Interviewer: How does a binder cover a surface where greasy leucine, methionine and aromatic side chains lie among acidic ones? That is the problem at this site on an HPt domain-containing protein from Saprospiraceae.

The target sequence is: MEPSIDLTYIRRMAYMDDLLMVELLQNWVFDVNERIIFMEQAIQNNKSHHFFKIIHEIKTSFLIIGSGHGLKYCEFLMLNLSNGETLTHQDILKLKDIYTEIVQTIAIQKLNLKLI

The starting minibinder, 67 residues long, is: YPTFREIYLKYMGIVGALSKEEALAFLEAKEKETKALYAPVKDEDTEEATQYRRILATIDIAFHKVN

This is the structural model for those sequences.
């Protein structure tokens, strides 16, 4: 039941600097949360022309954190949008579940990093 | 020195206001500029070297988001 993330890219960008690693991970958490909130608002306000772009942005974030599960789910949503379907609250709940599992994994990774 | 999130939001704001082609050109130019400016100190264990890495990480992420 461990969420599958791969921190290879983030670690490379951090140049093995543990402080920057923590900063990148924390920024990821805040940034994706803001994207999800923006998506919820777009659904509430029926701004369907924003849906594809917002999902694409979240997909890129899953790519950066190395979440295959999140990446595939975003691709599924983008395919549905391309086929004329819309985004529902249930779709966002699933996205939030994936996000929450990654946040828990990130919290564990941050505890394992020594900060000086 | 600004925090990583401050740098990140600055760059996302700039590239968000540009066309794809303009954003890619901006990021490429900024990458070259940053590497040249920080070349003397990039390998040190200092705040300045950390700032260099923050800027480069931001640019790399921005490239992914623009493409």

Designer: It has to bury nonpolar surface while leaving charged groups with partners or water. This one uses helices 1 and 3. All structures and binding effects here are computational predictions, with no experimental measurements behind them. Each step makes one swap in the binder and is compared with the reference, the best design so far.

Interviewer: What does F4L do in helix 1?

Designer: It is predicted to bind better and becomes the reference. F4 lies against target L20, E23, L24 and N27, while leucine keeps only E23 and L24. Binder K65 also gains a hydrogen bond to the backbone of target E57. The smaller side chain may let the helices settle more comfortably.

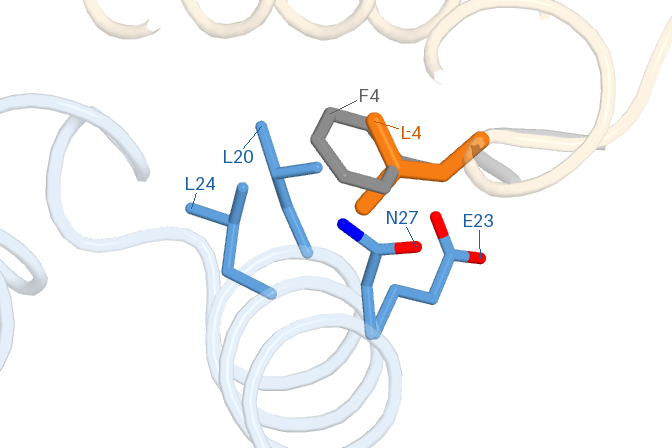
F4L, with the old side chain gray, the new one orange, and target L20, E23, L24 and N27 blue. Throughout, dashed lines are the polar contacts of just the one model drawn; the text goes by what most predictions agree on, which may be fewer bonds.

Interviewer: And A57L, in helix 3?

Designer: That ranks far worse. Alanine just grazes target M13 and L24. Leucine presses against both and L20, but binder D60 stops packing against target Y9. The added bulk probably disturbs the neighbouring fit.

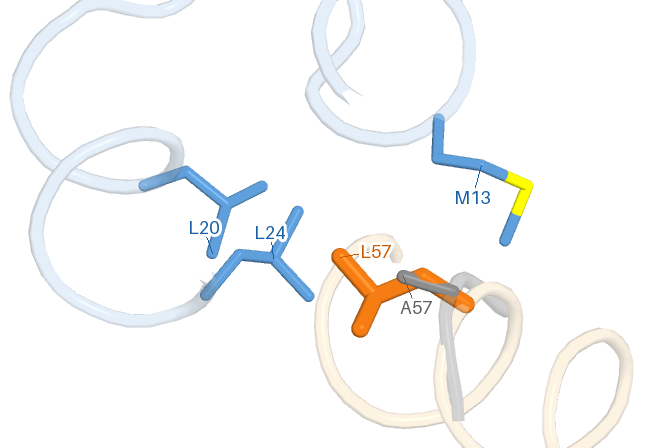
A57L beside target M13, L20 and L24.

Interviewer: What about K65W, near the end of that helix?

Designer: It ranks about the same, so lysine stays. Lysine forms a salt bridge with target D31 and hydrogen bonds to S61 and the E57 backbone. Tryptophan trades these for packing against target R35 and E57, keeping T60, while binder Y8 gains a hydrogen bond to R35. Gains and losses seem to cancel.

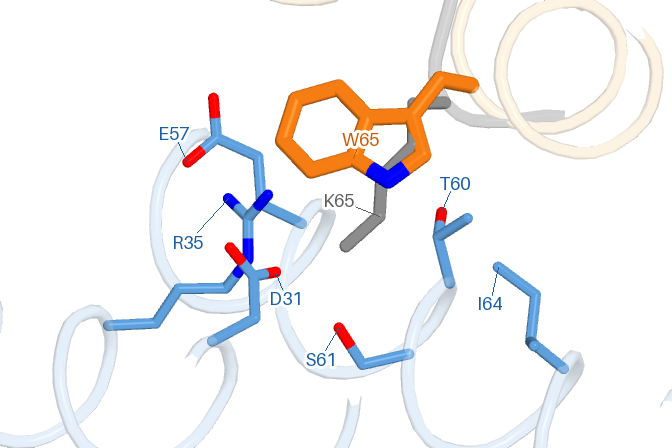
K65W with target D31, R35, E57, T60, S61 and I64.

Interviewer: How does A57K fare?

Designer: The modelled interface deteriorates sharply. No reliable pose emerges, so the new contacts are unknown. A long, charged side chain presumably fits poorly where alanine brushes the target's nonpolar M13 and L24.

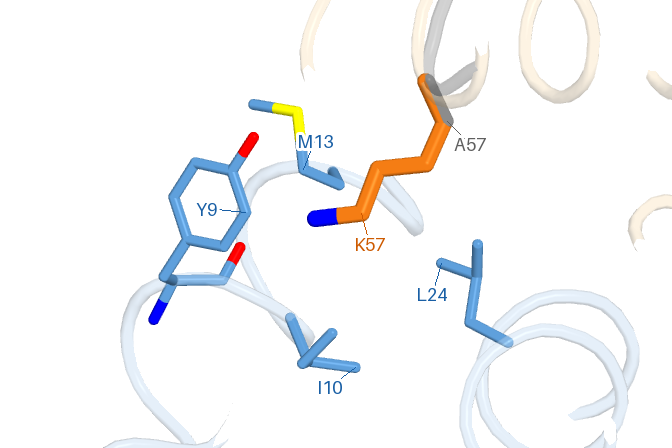
A57K laid onto the earlier design's pose, with target Y9, I10, M13 and L24.

Interviewer: What happens with D60P?

Designer: It is predicted to bind far worse. Aspartate hydrogen-bonds to target Y9 and rests against Y9 and M13, whereas the variant cannot be placed with confidence. Proline cannot make that side-chain bond and lacks the backbone NH that helix 3 needs; either could contribute.

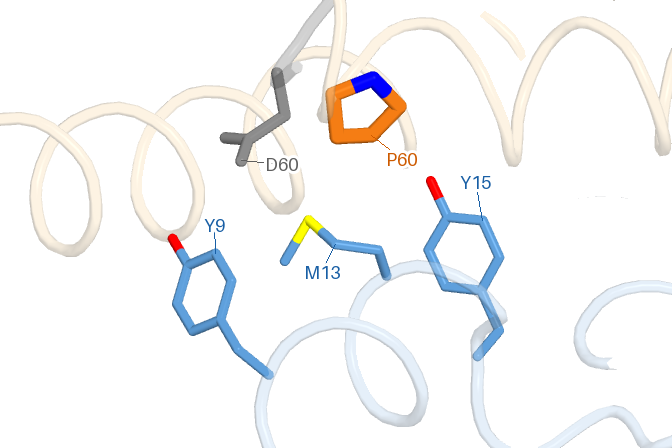
D60P near target Y9, M13 and Y15.

Interviewer: And L9V, in the binder's helix 1?

Designer: The ranking is essentially unchanged, and leucine stays. Neither side chain holds a steady contact with the target, which probably explains why.

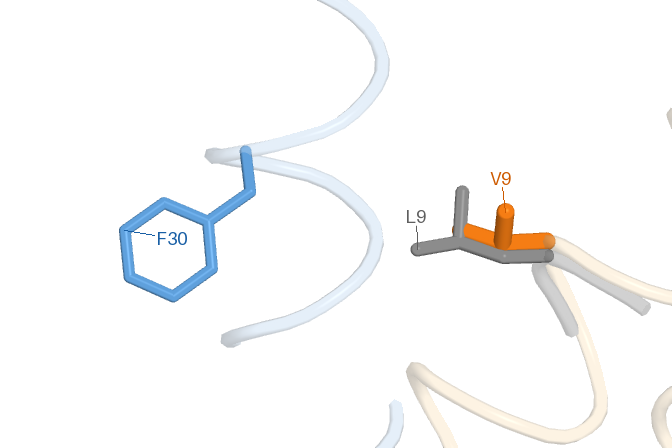
L9V with target F30.

Interviewer: Next door, what does Y8L do?

Designer: This step ranks worse. Tyrosine lies against target N27 and D31 and hydrogen-bonds to D31; leucine only skims N27. New contacts form with target Y15 and D17, but binder K65 loses its hydrogen bonds. Tyrosine's reach and hydroxyl appear to suit this polar patch.

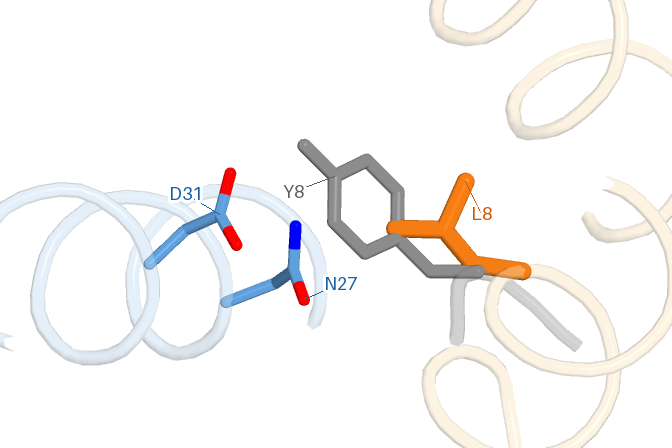
Y8L beside target N27 and D31.

Interviewer: What comes of T50R, in helix 3?

Designer: The modelled interface improves, and T50R joins F4L in the reference. Threonine hardly reaches D17, in a target loop. Arginine forms a salt bridge with it and lies against target L19, although binder R5 loses contact with target F30. A long side chain with a positive tip plausibly serves both the leucine and the acid.

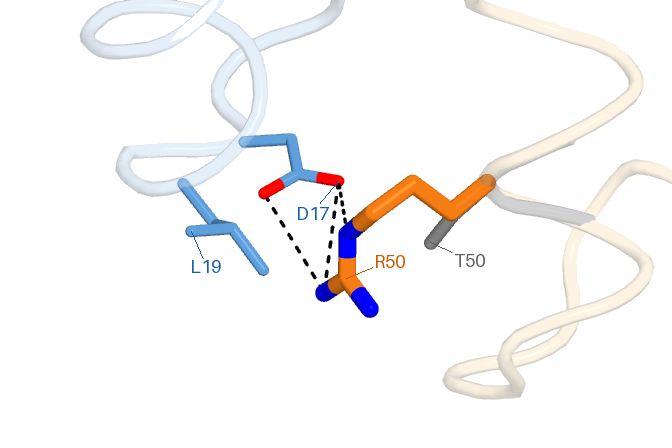
T50R with target D17 and L19.

Interviewer: How about V15I?

Designer: It ranks level with the reference and is not kept. Neither valine nor isoleucine engages the target steadily from this part of helix 1.

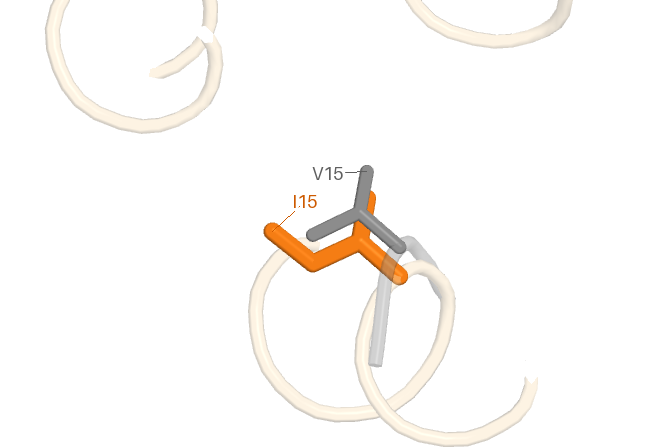
V15I, with no target residue close enough to be drawn.

Interviewer: And the charge reversal R54E?

Designer: The variant is predicted to bind far worse. Arginine, in helix 3, touches target L20 and forms a salt bridge with E23. Glutamate yields no trustworthy pose, but repulsion from E23 is a likely cause.

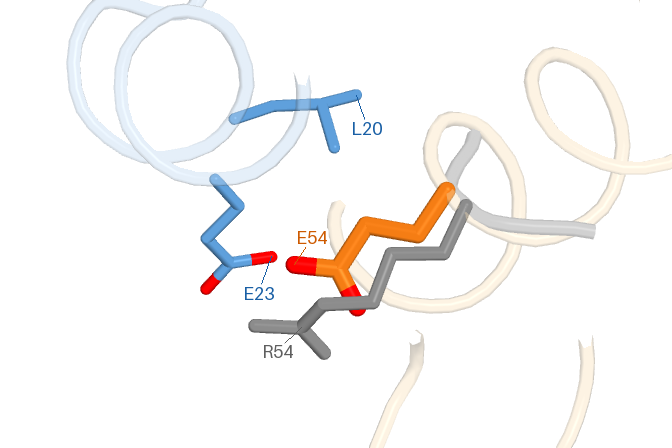
R54E laid onto the earlier design's pose, with target L20 and E23.

Interviewer: What does K65F give?

Designer: It ranks better and is carried forward. Lysine's salt bridge and hydrogen bonds go, and the ring sits against target R35, E57, T60 and I64. Binder Y8 gains a hydrogen bond to target R35, while binder R5 loses its salt bridge to target E34. Even charged residues offer carbon stems for packing. Since tryptophan only matches lysine, ring size may matter.

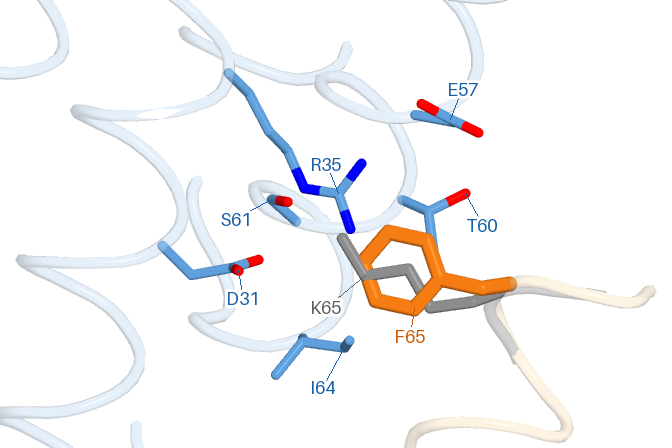
K65F among target D31, R35, E57, T60, S61 and I64.

Interviewer: And F65T from there?

Designer: The modelled interface deteriorates. In place of the ring's broad packing, threonine makes only glancing contact with target H56 and T60. It is probably too short to cover this patch.

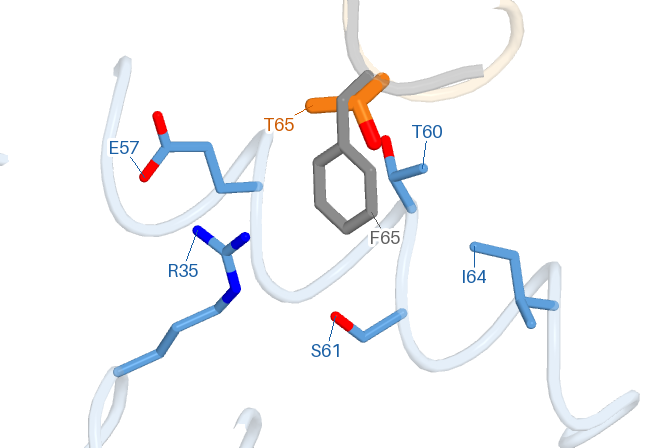
F65T with target R35, E57, T60, S61 and I64.

Interviewer: What about I61K, a helical turn back?

Designer: That swap ranks far worse. Isoleucine rests on target Y9. Lysine lies against target M13 and I64 instead, and binder D60 loses its packing against Y9 and M13. Placing a charge among nonpolar groups is likely costly.

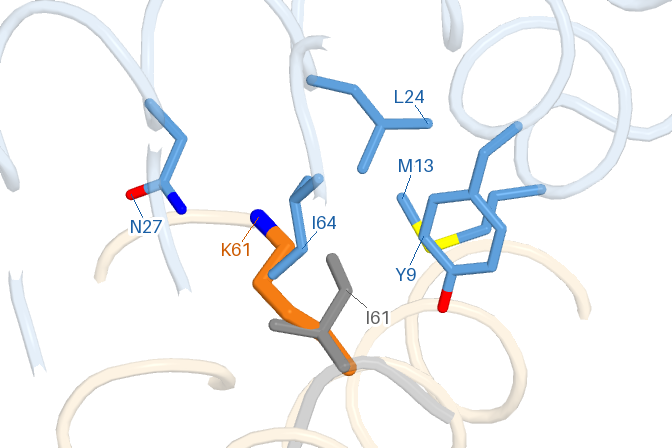
I61K with target Y9, M13, L24, N27 and I64.

Interviewer: How does H64F turn out?

Designer: It is predicted to bind about as well, so histidine stays. Histidine contacts target Y9, and phenylalanine adds M13, L63 and I64. However, binder D60 and I61 lose their contacts with Y9, including D60's hydrogen bond, which may offset the wider packing.

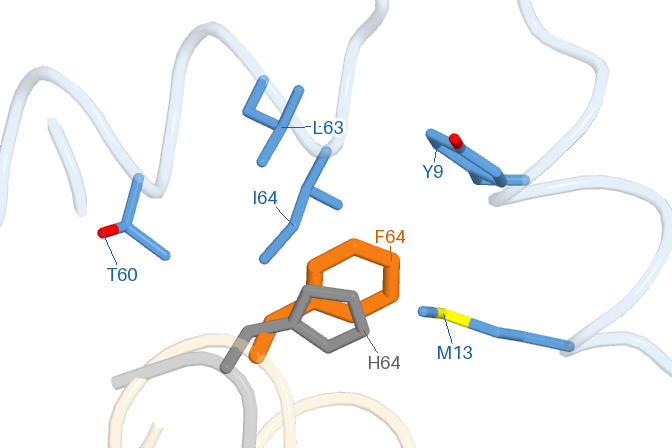
H64F among target Y9, M13, T60, L63 and I64.

Interviewer: What happens with R54A?

Designer: The modelled interface is about as good, and arginine is retained. The salt bridge to target E23 disappears and alanine scarcely meets L20, while binder L4, A57 and I61 pick up contacts. The bridge thus looks dispensable, suggesting that glutamate's penalty here comes from its negative charge.

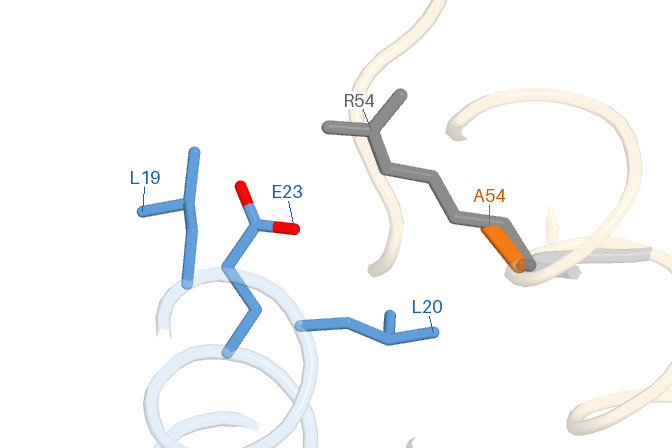
R54A near target L19, L20 and E23.

Interviewer: And F65H?

Designer: It ranks about the same, leaving phenylalanine in place. Of that ring's partners, histidine keeps only target T60, while binder R5 regains its salt bridge to target E34. That may compensate, though the contacts do not fully explain the tie.

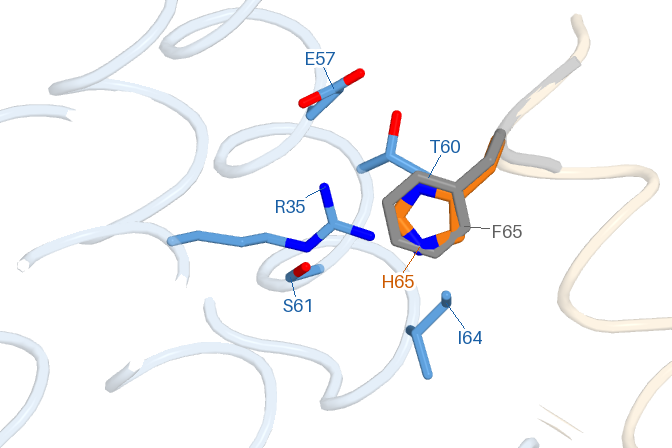
F65H with target R35, E57, T60, S61 and I64.

Interviewer: Which design is best overall?

Designer: The one carrying F4L, T50R and K65F. It ranks far better than the start, and its interface is predicted with confidence.

Its sequence is: YPTLREIYLKYMGIVGALSKEEALAFLEAKEKETKALYAPVKDEDTEEARQYRRILATIDIAFHFVN

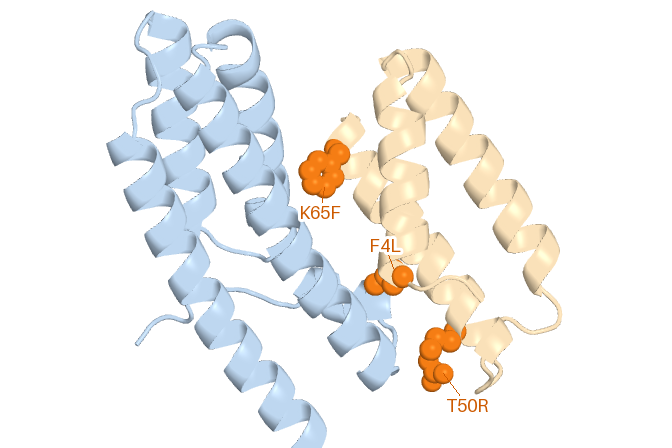
The whole final complex, with the target pale blue, the binder pale orange, and side chains that differ from the start as orange spheres.

Interviewer: So what does this target want from a binder?

Designer: On helix 1, the predictions favor leucine over phenylalanine at position 4, against target E23 and L24. Binder R5 and Y8 supply polar partners for target D31, and the tyrosine also reaches R35. On helix 3, they favor arginine at 50, joining binder R53 around target D17. Position 54 accepts arginine or alanine.

Further along, they favor a small alanine at 57 beside target M13, with binder D60, I61 and H64 gathered around target Y9; phenylalanine also serves at 64. Position 65 does best with a moderately sized ring, phenylalanine or histidine, against target T60.

The predictions argue against bulk or charge at 57, proline at 60, lysine at 61, glutamate at 54, and trimming the rings at 8 and 65 to leucine and threonine, respectively.